A tryptophan on one of its β-strands is the most distinctive residue of the site explored on this target, a lipocalin-like domain-containing protein from Pseudomonadota. The binder was a helical, 86-residue minibinder. Every structure and outcome here was a computed prediction, and none was measured in a lab.

Target sequence: MLLAGTVVAPASTALAQAAPAPANAVAGTWRMISATVEENGDVSRPYGAHPAGMLVFTTDMHFVEVLTDGDAPRFASDARGRGTGAENRRAMASSIGFFGTYWLDAEGRFAGNRVEGATFPNWIGGVRTTRELTLTVRGDRMSEVFTRPDGGLVRAEFVRVQPSRMQP

Starting binder: MSKKSKKFKPITEDQFWHAFFYVDSELLKKDLELDPNNPEVVKFVREFVKEFEEKEGVEFPEELEKILLEKDHKEMQKKLKEYFKE

Predicted starting complex, target first:
Amino acid sequence: MLLAGTVVAPASTALAQAAPAPANAVAGTWRMISATVEENGDVSRPYGAHPAGMLVFTTDMHFVEVLTDGDAPRFASDARGRGTGAENRRAMASSIGFFGTYWLDAEGRFAGNRVEGATFPNWIGGVRTTRELTLTVRGDRMSEVFTRPDGGLVRAEFVRVQPSRMQP
Amino acid sequence: MSKKSKKFKPITEDQFWHAFFYVDSELLKKDLELDPNNPEVVKFVREFVKEFEEKEGVEFPEELEKILLEKDHKEMQKKLKEYFKE
């Protein structure tokens, strides 16, 4: 949540009379269309050739993100928790689910988030500022640049999901 | 007494996080980061805290200001958890 109407920066009197807070640039539902990770000069696709991911930013300042490989092979067993070691490793390597709270800067742009829960436990409690995670919105496109804690550089693209229309 | 005699509420942990992300983003614009040993940053944060208290009607104690200035975010979170246990 942005601070109340007046920007708190040590700034000129003109800022004290600024217009109402800018609109939330990231609010809404976003579908992942591509993602790469660069590590040690090597580029890979963590979610495969056809990523299947969704990112939601709510107006009450929460986010939910689920990113998967759209071509992930099925597990042999339908019983969750009964996968082989290889099945489990592949699923964990090619997917992530997490959620938390996010914040905006004075201009209404993404300023960072805090992870409250995640399918990879090492991300729980993580704080990401725009020093390692940027989300740039241009119209219906969002570009992500993220430096993972292990040093991998993520570049991802998302497209805004339009509201469903009810048809008579 | 040098401070205003208004009754301000104690700052909440959620309000601290709002302050943290706001300050970090403003410092980034200046190619700076939270750092208790950088006088420019210390001054910026002190001025911010004074304005934040007035605008939000909260007390932002010196102890929390020091925690906000912590350069190591893992150490900051540890101190913050300790502070809000009370």

Initially, the binder's first helix lay across the target's strands, with Trp17, His18 and Phe21 gathered around target Trp103. Each design was made from, and compared with, the best one so far, called the template.

## Design 1: positions 18 and 73

His18→Phe/His73→Lys was predicted to help binding. In the binder's first helix, Phe18 kept the histidine's contact with target Trp103, offering it a less polar ring. In the fourth helix, His73 had only grazed target Thr129, whereas Lys73 formed a salt bridge with target Glu132. Either mutation could have been responsible, and both entered the template.

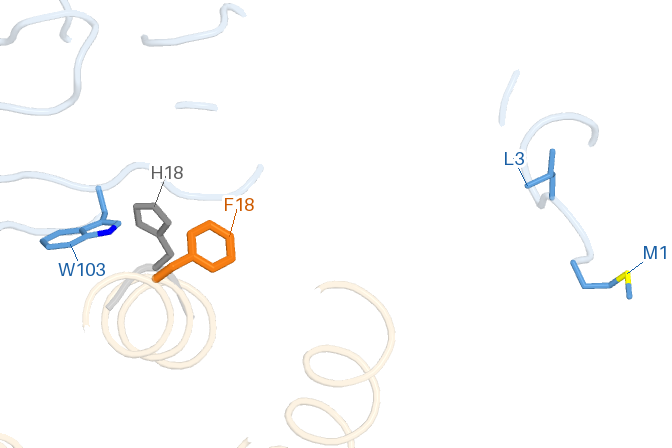
His18→Phe beside target Met1, Leu3 and Trp103, with the old side chain gray, the new one orange and target residues blue. These views use one predicted model apiece and draw its polar contacts as dashes; some don't hold up in repeat predictions, and the text doesn't count them.

## Design 2: position 28

For Leu28→Lys, predicted binding was higher. Both side chains, in the binder's first helix, rested against target loop residues Thr130 and Arg131, and the pose shifted. The contacts did not explain the gain, though lysine may suit a polar loop by pairing a carbon stem with a water-friendly tip. Lys28 was carried forward.

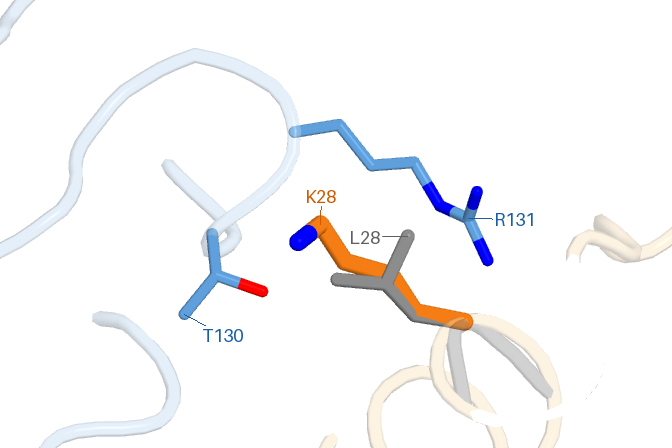
Leu28→Lys near target Thr130 and Arg131, with the old binder laid onto the new pose.

## Design 3: positions 17 and 18

The Trp17→Glu/Phe18→Arg variant fell far short of the template in modelled binding. Binder Glu17 gained a salt bridge to target Arg114 but lost the tryptophan's contact with Val127. Binder Arg18 no longer reached target Leu3 or Val8, and the pose shifted. Both still touched target Trp103, but charged groups probably covered it poorly compared with aromatic rings.

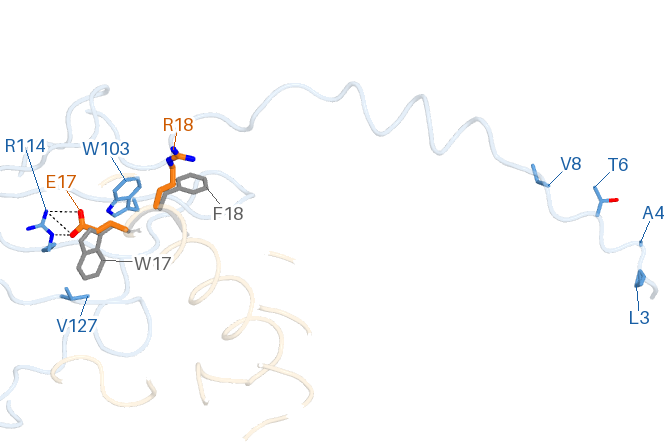
Trp17→Glu/Phe18→Arg with target Leu3, Val8, Trp103, Arg114 and Val127.

## Design 4: position 77

Gln77→Ile likely left complex formation unaffected, according to the prediction. Either side chain, in the binder's fourth helix, leaned on target Val127. That valine gained a contact with binder Lys73 and lost one with Phe20. Extra hydrophobicity brought no evident benefit, and Gln77 stayed.

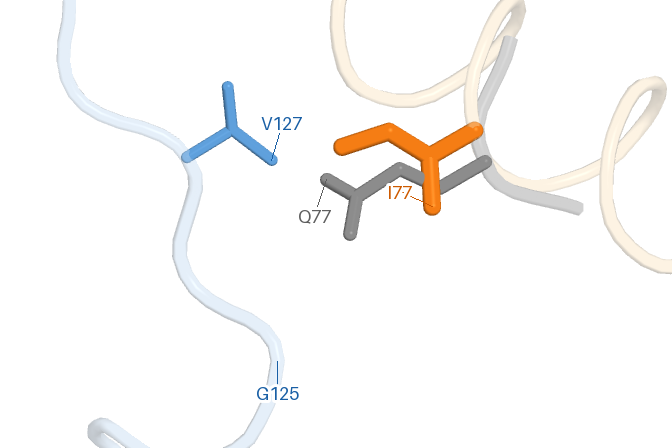
Gln77→Ile near target Gly125 and Val127.

## Design 5: positions 24 and 28

The Asp24→Glu/Lys28→Ala variant's computed affinity was lower than the template's. In the binder's first helix, Glu24 kept the salt bridge to target Arg131 but lost a backbone hydrogen bond with it. Binder Ala28 scarcely reached target Thr130 and Arg131. Either change could have loosened the hold on this loop.

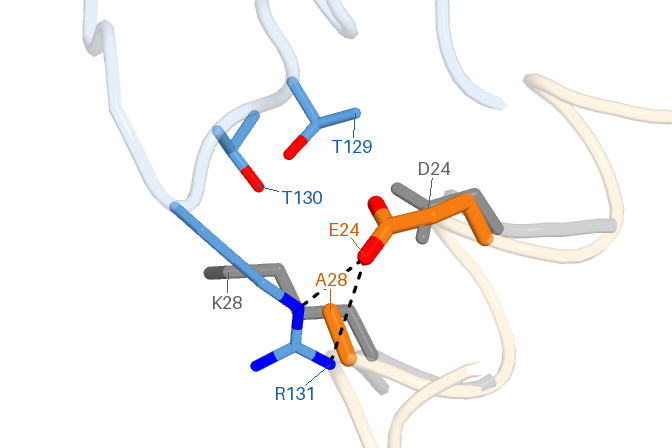
Asp24→Glu/Lys28→Ala beside target Thr129, Thr130 and Arg131.

## Design 6: positions 21 and 44

Phe21→Leu/Phe44→Tyr was predicted to hurt binding badly. Binder Phe21 had spread across target Trp103, Gly112, Asn113, Arg114, Val127 and Thr129; leucine kept only Trp103, Gly112 and Thr129. Tyr44, in the binder's second helix, newly met target Ala11, and the pose shifted. Glycine leaves room for a flat ring to approach a strand closely, so losing that ring was a plausible cause, though it was not tested alone.

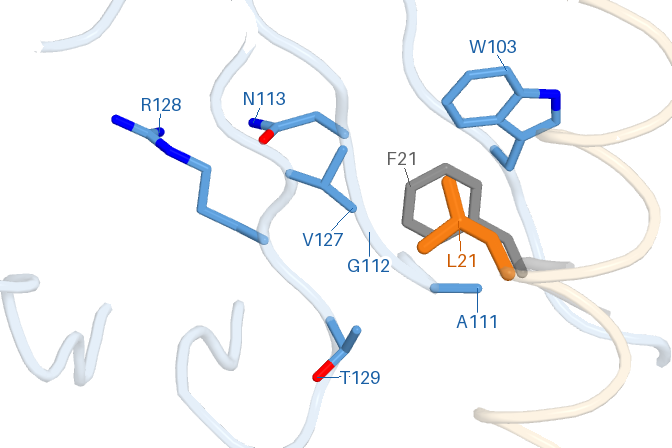
Phe21→Leu among target Trp103, Gly112, Asn113, Val127 and Thr129.

## Design 7: position 22

For Tyr22→Arg, modelled binding rose. As the pose shifted, this first-helix binder position exchanged target Ala9 for the loop residues Asp105 and Ala106. Arginine's positive charge may have suited that acidic loop, although no salt bridge appeared there. The gain came despite binder Lys29 approaching the similarly charged target Arg109, and Arg22 joined the template.

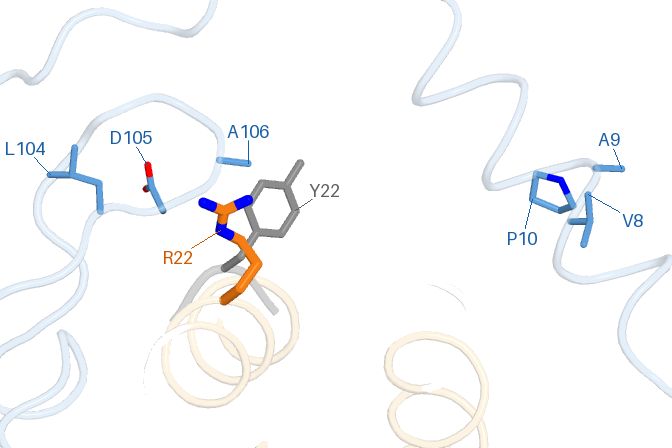
Tyr22→Arg with target Ala9, Asp105 and Ala106.

## Design 8: positions 21 and 22

The Phe21→Trp/Arg22→His variant greatly underperformed the template in predicted binding. The binder adopted a different pose. Its Trp21 left the pocket beside target Trp103 for Pro22, Met61, Leu104 and Gly108, while its His22 lay against target Met61 and Thr101. New hydrogen bonds to the target's backbone did not compensate. Tryptophan may have been too bulky for the original pocket, but arginine was lost at the same time.

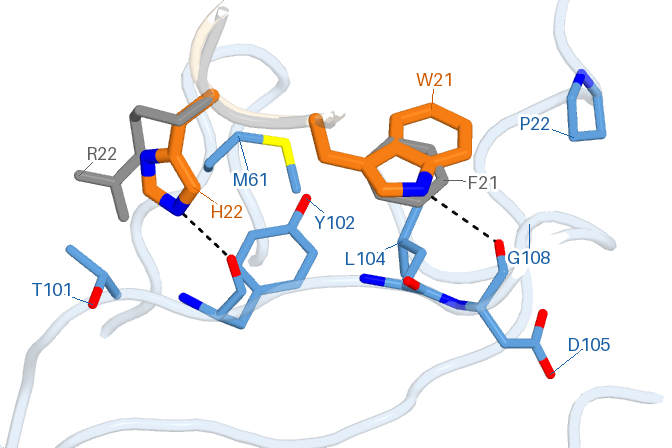
Phe21→Trp/Arg22→His near target Pro22, Met61, Thr101 and Leu104, with the old binder laid onto the new pose.

## Design 9: position 73

Lys73→Arg made little difference to predicted complex formation. In a shifted pose, binder Arg73 preserved the salt bridge to target Glu132 and the hydrogen bond to Val127's backbone. It also leaned on that valine and hydrogen-bonded to target Thr129. Either long, positive side chain apparently sufficed, and the template kept lysine.

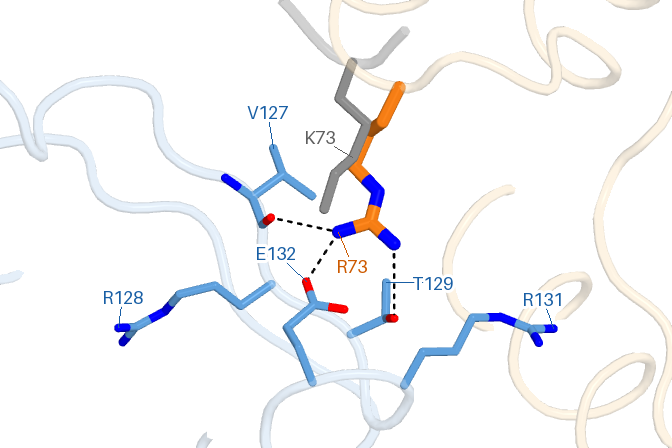
Lys73→Arg beside target Val127, Thr129 and Glu132.

## Design 10: position 22

The Arg22→Lys variant's expected affinity was far below the template's. Binder Arg22 had lain against target Asp105 and Ala106, but lysine found no stable partner and the pose shifted. Positive charge alone thus seemed insufficient; arginine's longer reach and flat guanidinium group probably mattered.

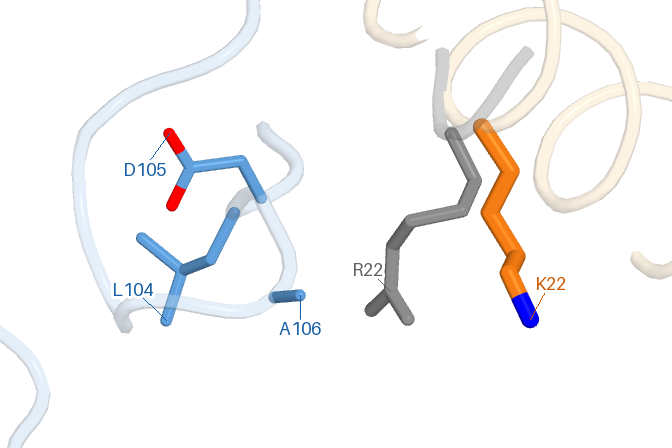
Arg22→Lys near target Leu104, Asp105 and Ala106.

## Design 11: position 51

Glu51→Phe seemed not to matter for modelled binding. Glu51, in the binder's second helix, had only brushed target Ala11 and Leu15, while phenylalanine settled against target Val8. This hydrophobic contact brought no clear gain and was not kept.

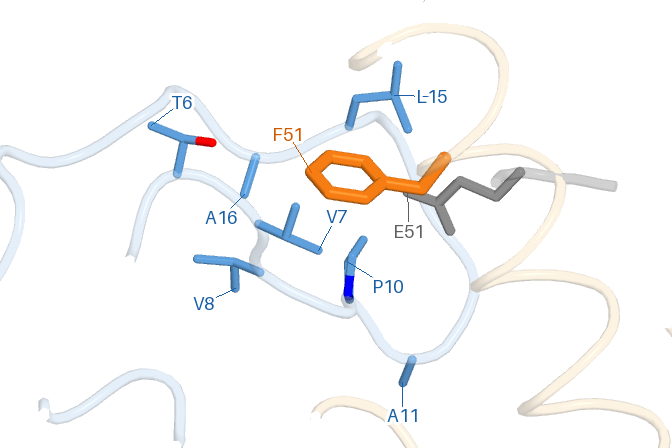
Glu51→Phe with target Val8, Ala11 and Leu15.

## Design 12: position 47

For Glu47→Ala, predicted binding held steady. Neither side chain at this second-helix binder position made lasting contact with the target, which probably explained the tolerance. Elsewhere, binder Arg22 gained a hydrogen bond to the backbone of target Leu104. The template was unchanged.

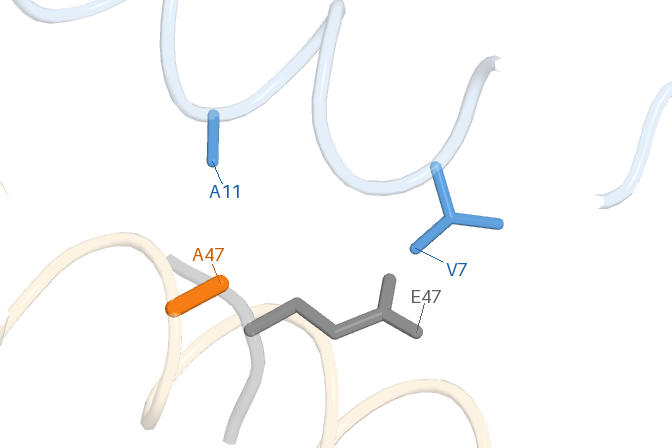
Glu47→Ala with target Val7 and Ala11.

## Design 13: position 51

The Glu51→Lys variant paralleled the template in computed binding. Binder Lys51 lost the glutamate's faint contact with target Ala11 and Leu15. Those neighbours are uncharged, so reversing the charge presumably had little to act on. Glu51 remained.

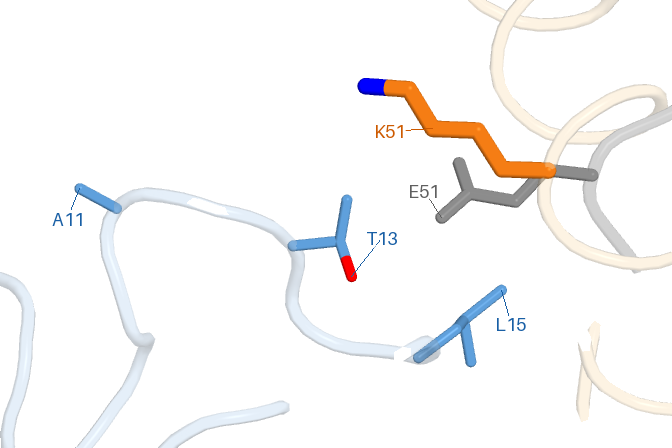
Glu51→Lys with target Ala11, Thr13 and Leu15.

## Design 14: position 51

Glu51→Asp was expected to leave complex formation much as it was. The shorter binder side chain made no persistent target contact, and the pose shifted. With aromatic, basic and acidic replacements all faring alike, this position appeared peripheral, and the template again kept glutamate.

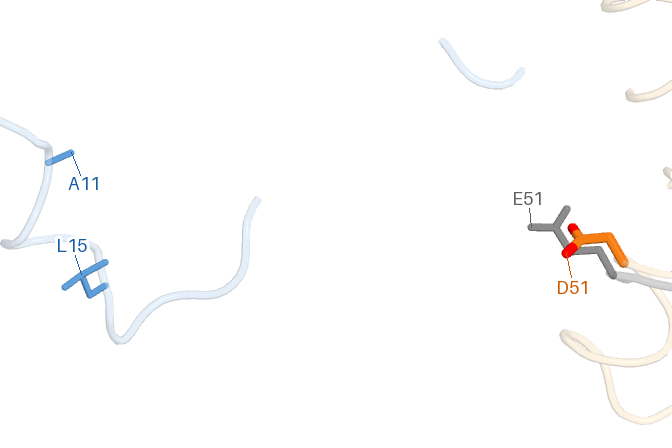
Glu51→Asp with target Ala11 and Leu15.

## Design 15: positions 28 and 32

The Lys28→Trp/Leu32→Gln variant's predicted affinity was lower than the template's. Binder Trp28 still lay against target Thr130 and Arg131. Gln32, in the loop after the binder's first helix, retained the backbone hydrogen bond to that arginine. The pose shifted, but the contacts offered no clear reason for the decline.

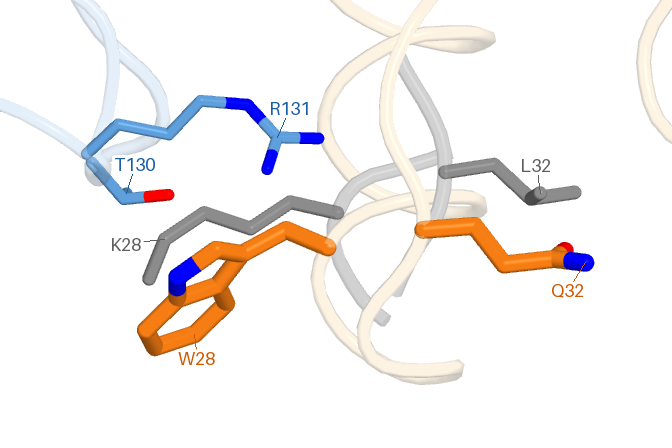
Lys28→Trp/Leu32→Gln beside target Thr130 and Arg131.

## Design 16: positions 27 and 28

Leu27→Phe/Lys28→Leu was modelled to weaken binding sharply. Binder Phe27, like the leucine before it, only skimmed target Arg131. Binder Leu28 kept the contacts with target Thr130 and Arg131, but binder Asp24 lost its backbone hydrogen bond with the arginine. Undoing the favorable mutation of design 2 probably contributed, though Phe27 may have too.

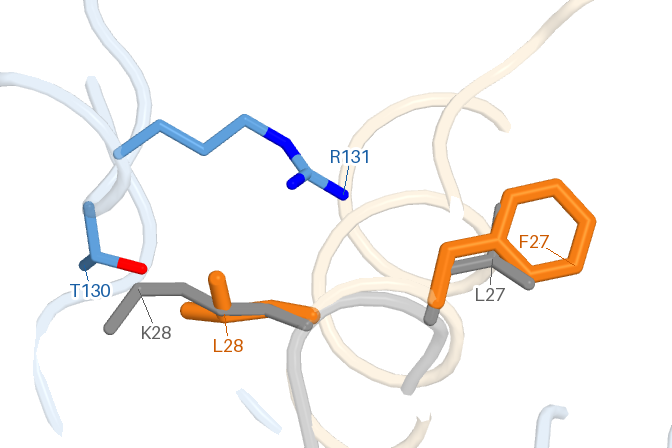
Leu27→Phe/Lys28→Leu near target Thr130 and Arg131.

## Design 17: positions 25 and 73

For Ser25→Glu/Lys73→Thr, computed binding was much lower. In the binder's first helix, Ser25 had grazed target Asp105, whereas Glu25 met Ala111 and hydrogen-bonded to Thr130. The short binder Thr73 lost the salt bridge to target Glu132 and the hydrogen bond to Val127's backbone. The pose shifted, and binder Lys29 lost its salt bridge to target Glu107. These losses plausibly outweighed the gains, though neither mutation was isolated.

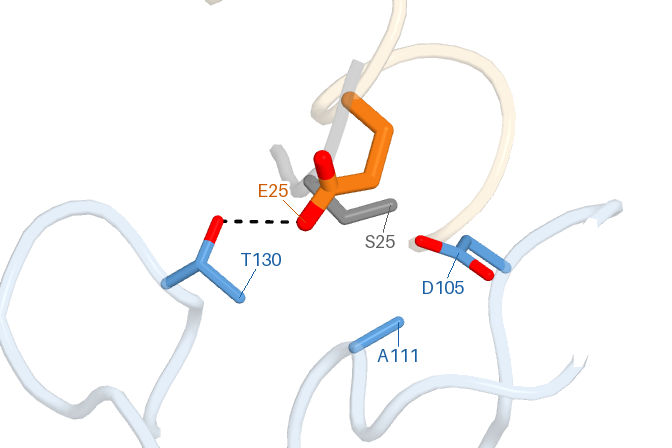
Ser25→Glu with target Asp105, Ala111 and Thr130.

## What the predictions favored

The best design was design 7, carrying His18→Phe/Tyr22→Arg/Leu28→Lys/His73→Lys. Its predicted binding was far better than the starting binder's, and its interface was modelled with confidence.

Final binder: MSKKSKKFKPITEDQFWFAFFRVDSELKKKDLELDPNNPEVVKFVREFVKEFEEKEGVEFPEELEKILLEKDKKEMQKKLKEYFKE

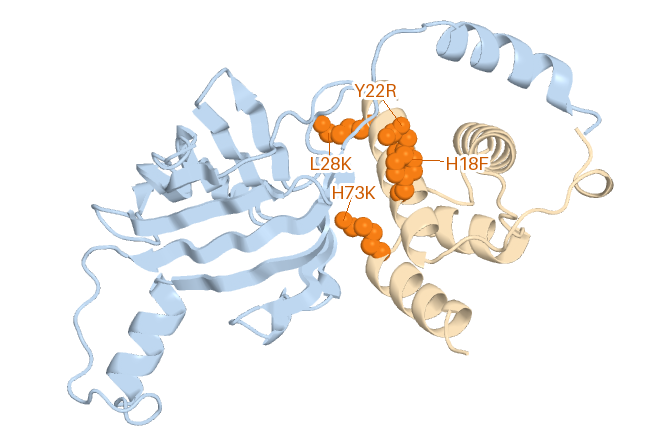
The whole final complex, with the target pale blue, the binder pale orange and side chains that differ from the start as orange spheres.

The predictions favored an aromatic core of binder Trp17, Phe18 and Phe21 around target Trp103, with Phe21 reaching across Gly112 to Val127 and Thr129. Polar binder residues surrounded it: arginine at 22 against target Asp105 and Ala106, Asp24 paired with target Arg131, lysine at 28 along the same loop, and lysine or arginine at 73 for target Glu132. Binder positions 47, 51 and 77 tolerated the replacements tried.

The clearest things to avoid in the binder were lysine at 22 and leucine at 28. On the less certain evidence of paired mutations, the predictions also disfavored charges at 17 and 18, a smaller or larger side chain at 21, alanine or tryptophan at 28, and a short, neutral residue at 73.